# Stepwise substitutions in a nanobody modelled against a Death-on-curing protein

Target sequence: MTSCRADPGEFLFYQTEDGRTRLQVRMEGETVWLSHRDMAELFQTTKQNVNLHIQNIFDEGELTPEANVKDYVTVQTEGSRQVERRVAHCNLDVIISVGYRVKSLRV

Starting nanobody (VHH) sequence: QVQLVESGGGLVQAEGSLRLSCLVSGDTISDNNIGWYRQAPGKQREFVARIDYKGGIKYADSVRGRFTISKDNSKKTLYLQMGSLQPEDTAVYYCRLTSDGLYWGQGTQVTVSS

Predicted complex (target, then binder):
Amino acid sequence: MTSCRADPGEFLFYQTEDGRTRLQVRMEGETVWLSHRDMAELFQTTKQNVNLHIQNIFDEGELTPEANVKDYVTVQTEGSRQVERRVAHCNLDVIISVGYRVKSLRV
Amino acid sequence: QVQLVESGGGLVQAEGSLRLSCLVSGDTISDNNIGWYRQAPGKQREFVARIDYKGGIKYADSVRGRFTISKDNSKKTLYLQMGSLQPEDTAVYYCRLTSDGLYWGQGTQVTVSS
């Protein structure tokens, strides 16, 4: 079952059809933003594989990082404390292209 | 905080050799994608060579057979051995790491005189 729920502060929650993956999707600028880790969860692959496809997307000139990547501050728990981290996020164009490449490489 | 520092650039005569280094701090290079790019005056930045997270190596056609990319994971250092250098190899060479983001170094100038 797939559901989207807008959250105060510009977030949506997305759940895969099997209910096993839940993502918090950031909305800004008429598009959505996911981190590399979020994309790995979405496409059920490794972050390293996502990073390779992102690198290839930009190296091939399909998309540019200047238009398609933004850093957001996220709060992460490290041991017993919360730490703010600046984490790169990619917009919908990159997300779609990564998904396309993951499917074409995973027969 | 991730930081990439290139070194080893300089002036060299045609057919000469140089070895570039890129020291990475704040992240690892063993399981990330890392590579070399270059930008000549008035041109767009172009791919030179990379090592992906699986250890796969790729070269641009213009440098294949002349340049060798390598890394030392324990020293967190990426290398580019450049041989048979030609004036068209003149550029600023940049290191790039792709991990939880896309990171660039400041670049090192390579100038090949005829």
């Amino acid at each position: 079952m797939t559901s989207c729920r807008a959250d105060p502060g510009e977030f949506l929650f997305y759940q895969t059809e099997d209910g096993r993956t839940r993502l918090q999707v950031r909305m800004e600028g008429e598009t959505v933003w996911l981190s590399h880790r979020d994309m790995a969860e979405l496409f059920q692959t490794t972050k390293q594989n996502v990073n390779l496809h992102i690198q290839n997307i930009f190296d091939e000139g399909e998309l540019t990082p200047e238009a398609n990547v933004k850093d957001y501050v996220t709060v992460q728990t490290e041991g017993s404390r919360q730490v703010e981290r600046r984490v790169a996020h990619c917009n919908l164009d990159v997300i779609i292209s990564v998904g396309y490449r993951v499917k074409s490489l995973r027969v | 905080q991730v930081q990439l520092v290139e070194s080893g650039g300089g002036l060299v005569q045609a057919e000469g050799s140089l070895r570039l280094s890129c020291l990475v701090s704040g992240d690892t290079i063993s399981d990330n994608n890392i590579g070399w790019y270059r930008q000549a005056p008035g041109k767009q930045r172009e791919f030179v060579a990379r090592i992906d997270y699986k250890g796969g190596i790729k070269y641009a056609d213009s440098v294949r057979g002349r340049f060798t990319i390598s890394k030392d994971n324990s020293k967190k250092t990426l290398y580019l051995q450049m041989g048979s250098l030609q004036p068209e190899d003149t550029a600023v060479y940049y290191c790039r790491l792709t991990s939880d983001g896309l990171y660039w170094g400041q670049g090192t100038q390579v100038t090949v005189s005829s």

The target is a Death-on-curing protein from unclassified Acidobacteriota, possibly a single domain of it. The site comprises the helical residues His36, Arg37, Lys47 to Asn49, Asn51, Leu52, Ile54 to Asn56, Phe58 to Glu60 and Pro65, the strand residues Val69, Asp71 and Arg86 to Ala88, and the loop residue Thr46. Numbering is sequential along each chain and follows no antibody scheme.

All structures and binding effects described here are inferred by computation, not measured. At each step, a script makes one substitution in the incumbent, the best design so far, and the two are compared. The first incumbent is the starting nanobody, which has no reliably modelled position on the target.

## 1. Leu102Phe

Leu102Phe, in CDR3, is predicted to be neutral. An aromatic ring replaces a branched aliphatic side chain, keeping the position hydrophobic. Neither version docks convincingly, so there are no contacts to compare, and the starting design remains the incumbent.

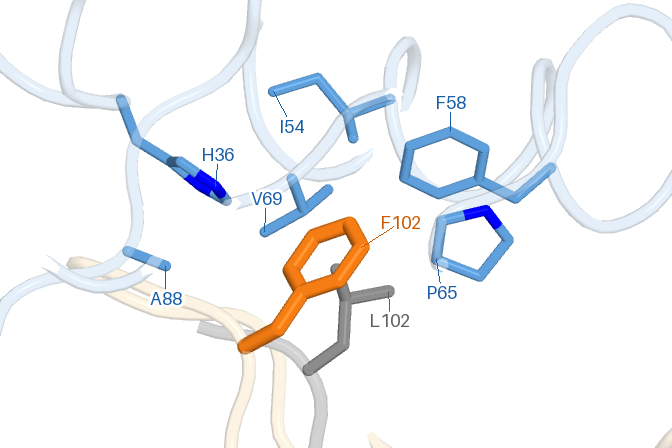
Leu102Phe, with the old side chain in gray, the new one in orange and target residues, including Phe58, Pro65 and Val69, in blue. In every panel, a dashed line is a polar contact in that particular model; the discussion ignores those that don't recur across predictions.

## 2. Ser99Gly

Ser99Gly leaves predicted affinity essentially unchanged. Glycine removes a hydroxyl group from CDR3 and allows the backbone more freedom, but the binding mode stays unresolved. Ser99 is retained.

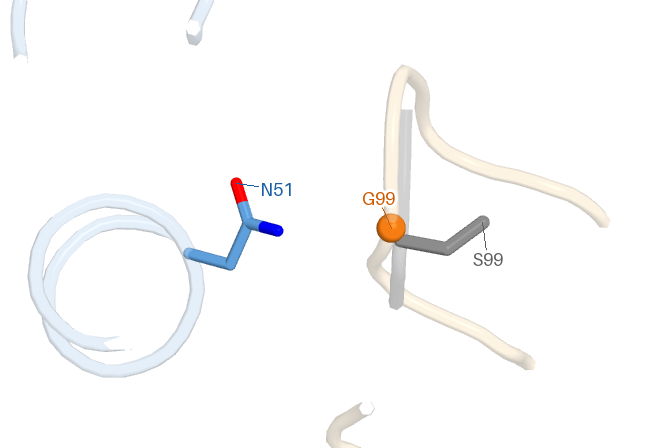
Ser99Gly, shown with target Asn51.

## 3. Leu102Ile

With Leu102Ile, predicted binding is weaker. Isoleucine matches leucine in size but branches closer to the backbone. Because neither design has a dependable pose, contacts cannot explain the difference. Leu102 stays.

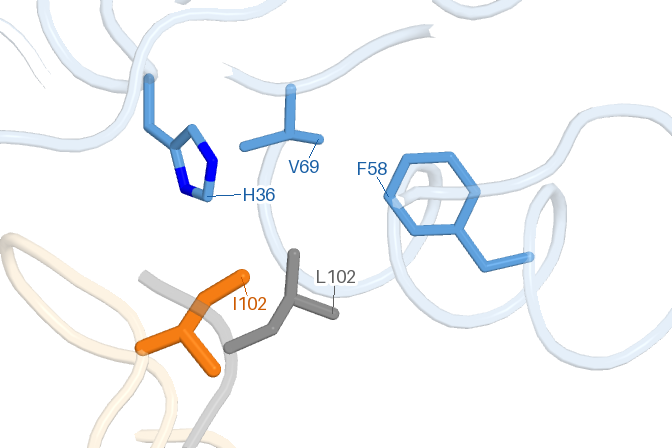
Leu102Ile, shown with target His36, Phe58 and Val69.

## 4. Gly101Arg

Gly101Arg is predicted to be beneficial, and a well-defined complex now emerges. Where glycine offers no side chain, the CDR3 arginine forms a salt bridge with target Asp71 and lies along target Arg86, Val87 and Ala88.

Arginine's length suits this strand surface, since it can pack against it while presenting a charged tip to the aspartate. These gains appear to outweigh the proximity of a like charge on target Arg86. The variant becomes the incumbent.

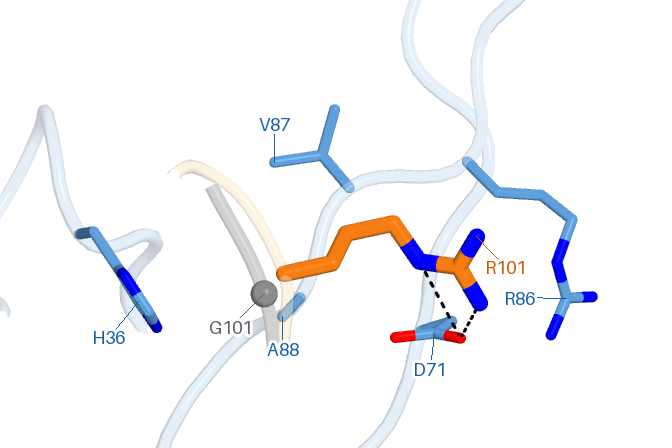
Gly101Arg, shown with target Asp71, Arg86, Val87 and Ala88.

## 5. Thr98Arg

For Thr98Arg, the predicted effect is strongly negative. In the incumbent, CDR3 Thr98 rests against target Asn51 and hydrogen-bonds to target Gln55. With arginine, the nanobody can no longer be placed reliably. A long, charged side chain is probably hard to accommodate so close to the helix, and the substitution is discarded.

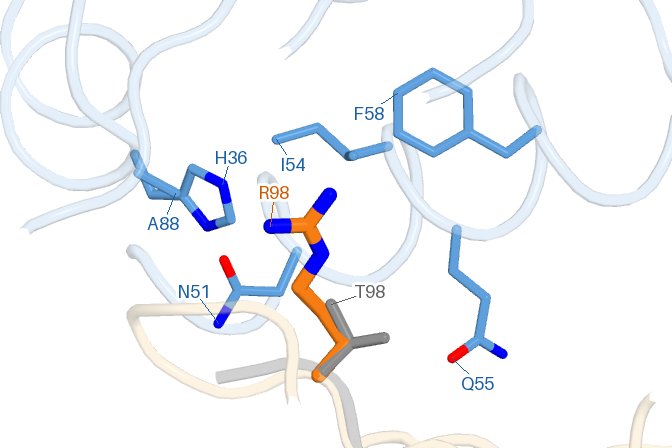
Thr98Arg laid onto the earlier design's pose, with target Asn51, Ile54, Gln55 and Phe58.

## 6. Leu102Gly

Predicted affinity is lower with Leu102Gly. In the docked incumbent, binder Leu102 sits against target Phe58 and Pro65, a nonpolar patch. Glycine has no side chain to cover it, and the pose becomes uncertain. Lost hydrophobic packing is a likely cause, perhaps compounded by a more flexible CDR3. The leucine is kept.

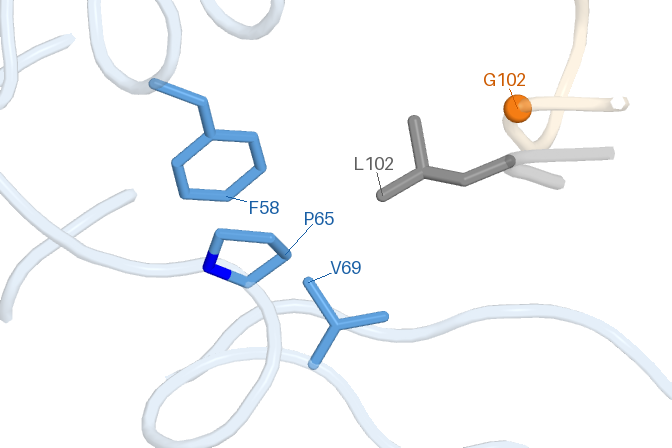
Leu102Gly, shown with target Phe58, Pro65 and Val69.

## 7. Arg50His

The Arg50His variant is predicted to bind better. In CDR2, Arg50 contacts target Gln55 and hydrogen-bonds to target Asn56. Histidine keeps the packing against Gln55 and hydrogen-bonds instead to target Gln55 and Asp59, while binder Thr98 loses its own bond to Gln55.

A compact ring able to donate and accept hydrogen bonds may fit this polar helix face better than a long, flexible arginine. His50 is carried forward with Arg101.

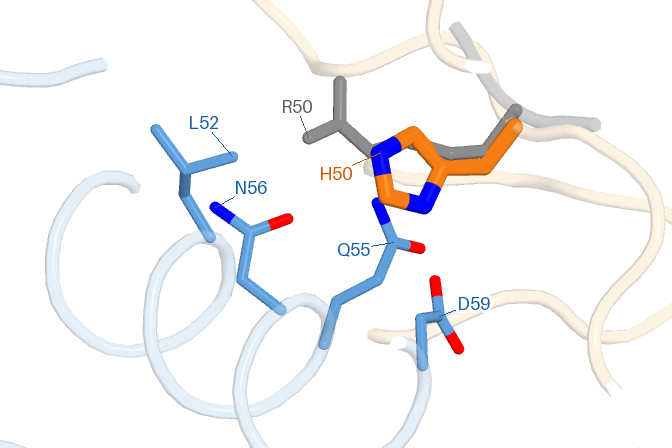
Arg50His, shown with target Leu52, Gln55, Asn56 and Asp59.

## 8. Asn33Ser

Asn33Ser has no appreciable effect on predicted binding. CDR1 Asn33 touches target Leu52 and Gln55, whereas the shorter serine reaches only Gln55. The backbone hydrogen bond from binder Asp31 to target Gln48 also disappears, as does the packing of binder Tyr37 against target Asp59. These losses carry no evident cost, but with no gain either, the incumbent stands.

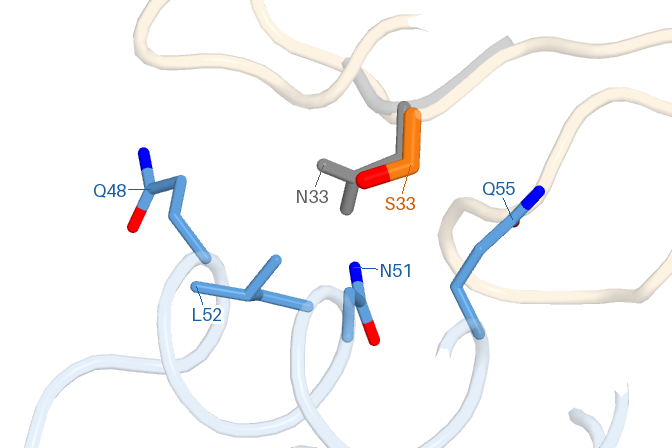
Asn33Ser, shown with target Gln48, Asn51, Leu52 and Gln55.

## 9. Leu102Trp

Leu102Trp is predicted to be deleterious. Leucine's fit against target Phe58 and Pro65 gives way to a model with no settled pose, possibly because the indole is too bulky.

Together with the glycine and isoleucine results, this suggests that shape matters here as well as hydrophobicity. Phenylalanine is neutral in step 1, though in a design that does not dock reliably. Leu102 is retained.

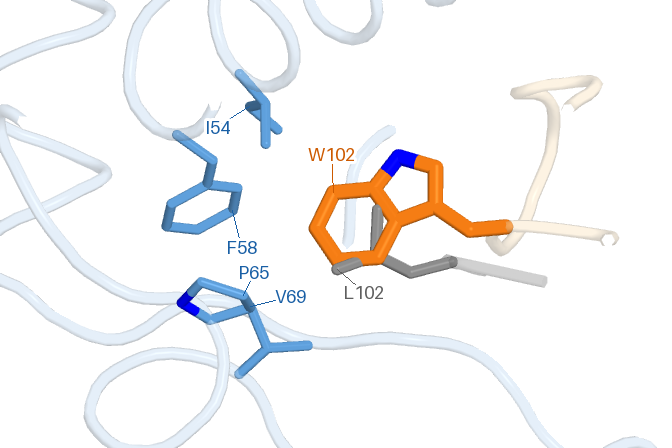
Leu102Trp, shown with target Ile54, Phe58, Pro65 and Val69.

## 10. Arg101Glu

Predicted binding is much weaker with Arg101Glu. The incumbent's arginine pairs with target Asp71 and packs along target Arg86 to Ala88, whereas the glutamate variant has no trustworthy pose. Reversing the charge would turn attraction to Asp71 into repulsion, and the nearby target Arg86 apparently offers no adequate alternative. Arg101 stays.

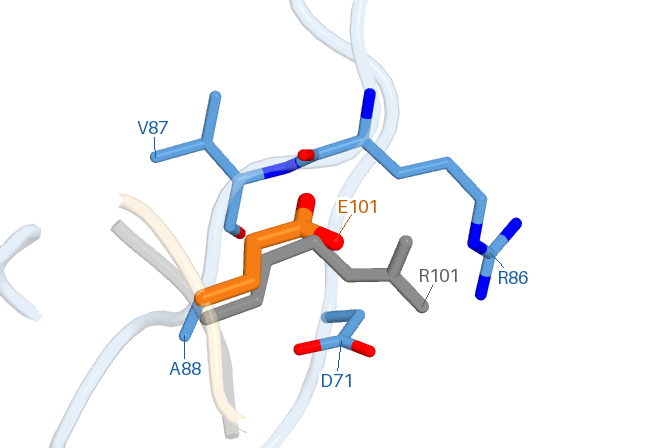
Arg101Glu laid onto the earlier design's pose, with target Asp71, Arg86, Val87 and Ala88.

## 11. Lys54Arg

For Lys54Arg, in CDR2, the predicted effect is positive. Both side chains are basic and neither makes a persistent target contact, so direct interactions do not explain the result.

Elsewhere, binder Arg96 and Thr98 gain hydrogen bonds to target Gln55, and Thr98 also packs against it. The backbone bonds from binder Asp31 to target Gln48 and from binder Asp100 to target Ala88 are lost, along with the packing of binder Arg101 on target Arg86. The benefit may come indirectly from this rearrangement. Arg54 joins His50 and Arg101 in the incumbent.

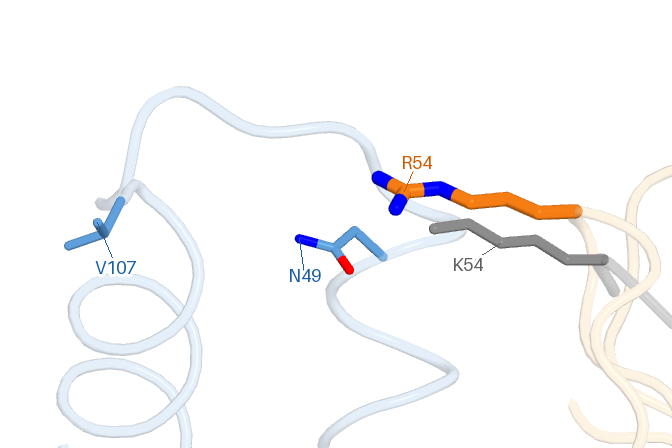
Lys54Arg, shown with target Asn49 and Val107.

## 12. Asn33Ser

Made in the design carrying Arg54, Asn33Ser gives lower predicted affinity. Serine again gives up target Leu52, although it now hydrogen-bonds to target Gln55 as well as touching it.

Binder Phe47 gains packing and binder His50 a hydrogen bond with target Asp59, and binder Lys58 forms a salt bridge with target Glu60. Conversely, binder Tyr37 and Thr98 stop packing against target Asp59 and Gln55, respectively, and binder Arg101 loses a hydrogen bond to the target Arg86 backbone. This mixed exchange points to no single cause, and the substitution is not adopted.

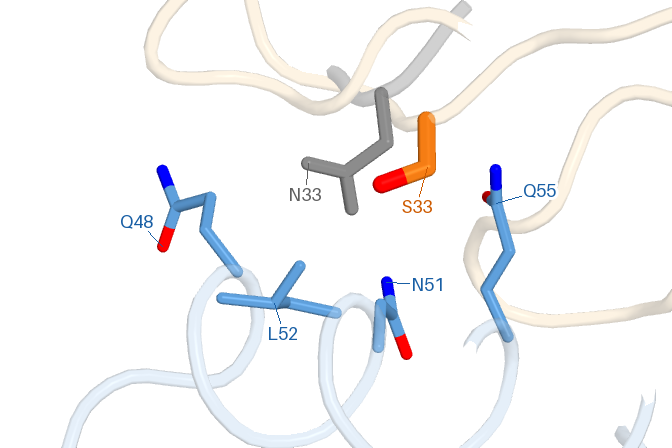
Asn33Ser, shown with target Gln48, Asn51, Leu52 and Gln55.

## 13. Tyr53Gln

The Tyr53Gln variant is predicted to bind far worse. The CDR2 tyrosine lies across target Gln48, Asn49 and Leu52, while glutamine only grazes Gln48 and Leu52. Binder Asn33 also loses contact with target Leu52, and binder Arg96 and Thr98 lose their hydrogen bonds to target Gln55.

New contacts from binder Phe47 and His50 to target Asp59, and a backbone bond between binder Asp100 and target Ala88, do not compensate. The broad aromatic ring probably braces this end of the interface in a way a slender polar side chain cannot. Tyr53 is kept.

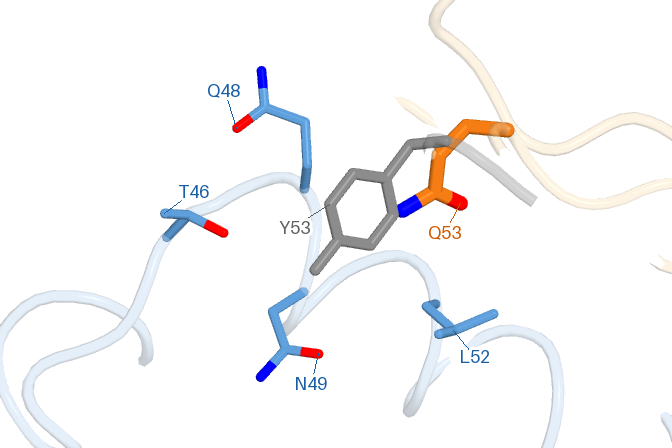
Tyr53Gln, shown with target Thr46, Gln48, Asn49 and Leu52.

## 14. Arg101Phe

Arg101Phe is predicted to be strongly deleterious. In this incumbent, arginine forms its salt bridge with target Asp71, hydrogen-bonds to the target Arg86 backbone and contacts target Ala88. Phenylalanine can supply neither polar interaction, and the docking becomes unreliable.

Since glycine, glutamate and phenylalanine all leave the pose undefined, the position seems to need a positive charge that reaches Asp71, and not bulk alone. The incumbent is unchanged.

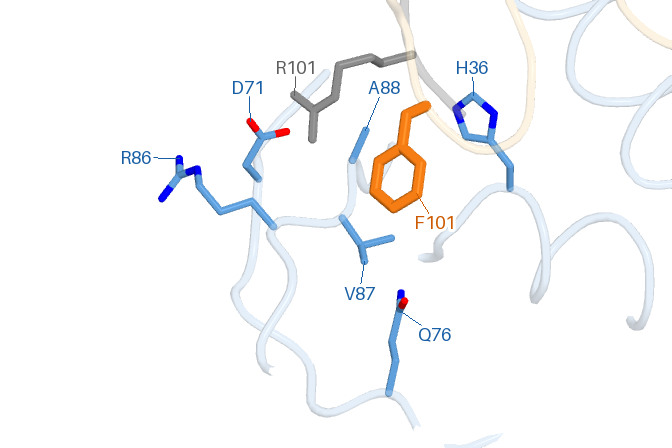
Arg101Phe, shown with target Asp71, Arg86, Val87 and Ala88.

## 15. Thr98Ile

Thr98Ile makes predicted binding stronger. Isoleucine preserves threonine's packing against target Asn51 and Gln55 but cannot keep its side-chain hydrogen bond to Gln55. The backbones of binder Asp31 and Ile34 gain hydrogen bonds to target Gln48 and Gln55, respectively, and binder Asn33 gains one to the Gln48 backbone. Binder Arg96 loses its bond to target Gln55, and binder Arg101 its bond to the target Arg86 backbone.

Given the arginine result in step 5, a compact, β-branched shape appears to matter more here than hydrogen bonding. Ile98 enters the incumbent.

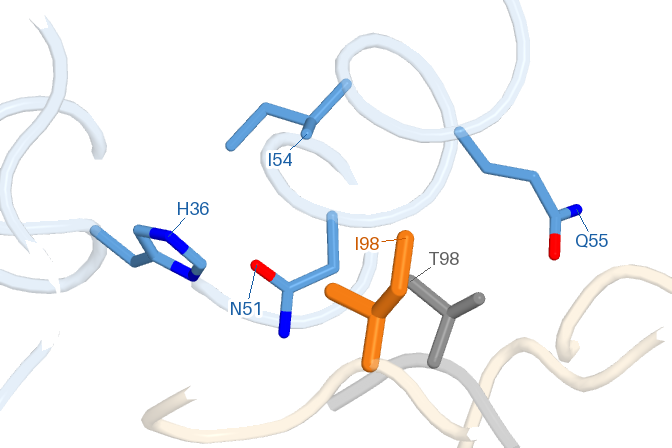
Thr98Ile, shown with target His36, Asn51, Ile54 and Gln55.

## 16. Asn33Ser

With Ile98 in place, predicted affinity is higher for Asn33Ser. Asparagine here hydrogen-bonds to the target Gln48 backbone and contacts target Asn51, Leu52 and Gln55. Serine keeps only the Gln55 contact, while the backbone of binder Ile51 gains a hydrogen bond to that same residue.

The smaller side chain may let the nanobody backbone settle around Gln55 in this background, although the contacts alone do not establish this. The substitution is accepted. Its neutral, negative and positive predicted effects in successive incumbents show how much an outcome can depend on the rest of the design.

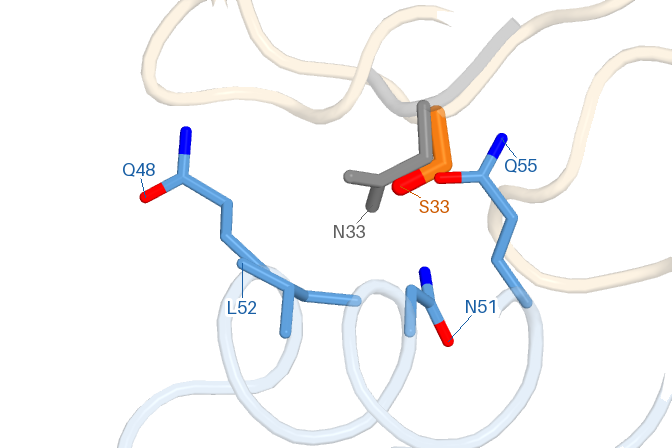
Asn33Ser, shown with target Gln48, Asn51, Leu52 and Gln55.

## The resulting design

The best design overall carries Asn33Ser/Arg50His/Lys54Arg/Thr98Ile/Gly101Arg. It is predicted to bind far better than the starting nanobody, and its interface is modelled with confidence.

Final sequence: QVQLVESGGGLVQAEGSLRLSCLVSGDTISDNSIGWYRQAPGKQREFVAHIDYRGGIKYADSVRGRFTISKDNSKKTLYLQMGSLQPEDTAVYYCRLISDRLYWGQGTQVTVSS

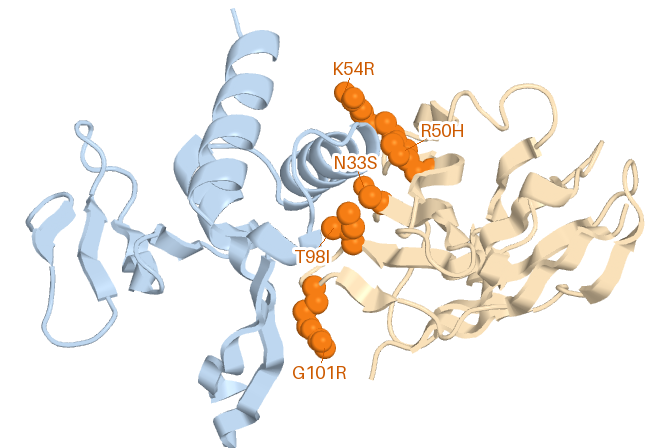
The whole final complex, with the target in pale blue, the binder in pale orange and the side chains that differ from the start as orange spheres.

## What the predictions favor against this target

On the strand side, the predictions favor a long, basic side chain at binder position 101, pairing with target Asp71 and lying along target Arg86 to Ala88. Beside it, binder Leu102 covers target Phe58 and Pro65. Binder Asp100, which is not varied, forms salt bridges with target Arg37 and Lys47 and a backbone hydrogen bond with target Ala88.

On the helix, target Gln55 is the hub. The favored arrangement surrounds it with compact binder side chains, namely β-branched Ile98, hydrogen-bonding His50 and, in this background, small Ser33, while the backbones of binder Ile34 and Ile51 bond to it. At one end, an aromatic ring at binder position 53 covers target Gln48, Asn49 and Leu52, and binder Arg54 also touches Leu52 in the final model. At the other, the acidic target residues meet complementary partners: Asp59 engages binder Tyr37, His50 and Arg96, and Glu60 pairs with binder Lys58.

The predictions most strongly disfavor an acidic or purely hydrophobic residue at binder position 101, a long charged one at 98, and exchanging the ring at 53 for glutamine. They also argue against glycine, isoleucine or tryptophan at 102, and against judging serine at 33 apart from the design around it.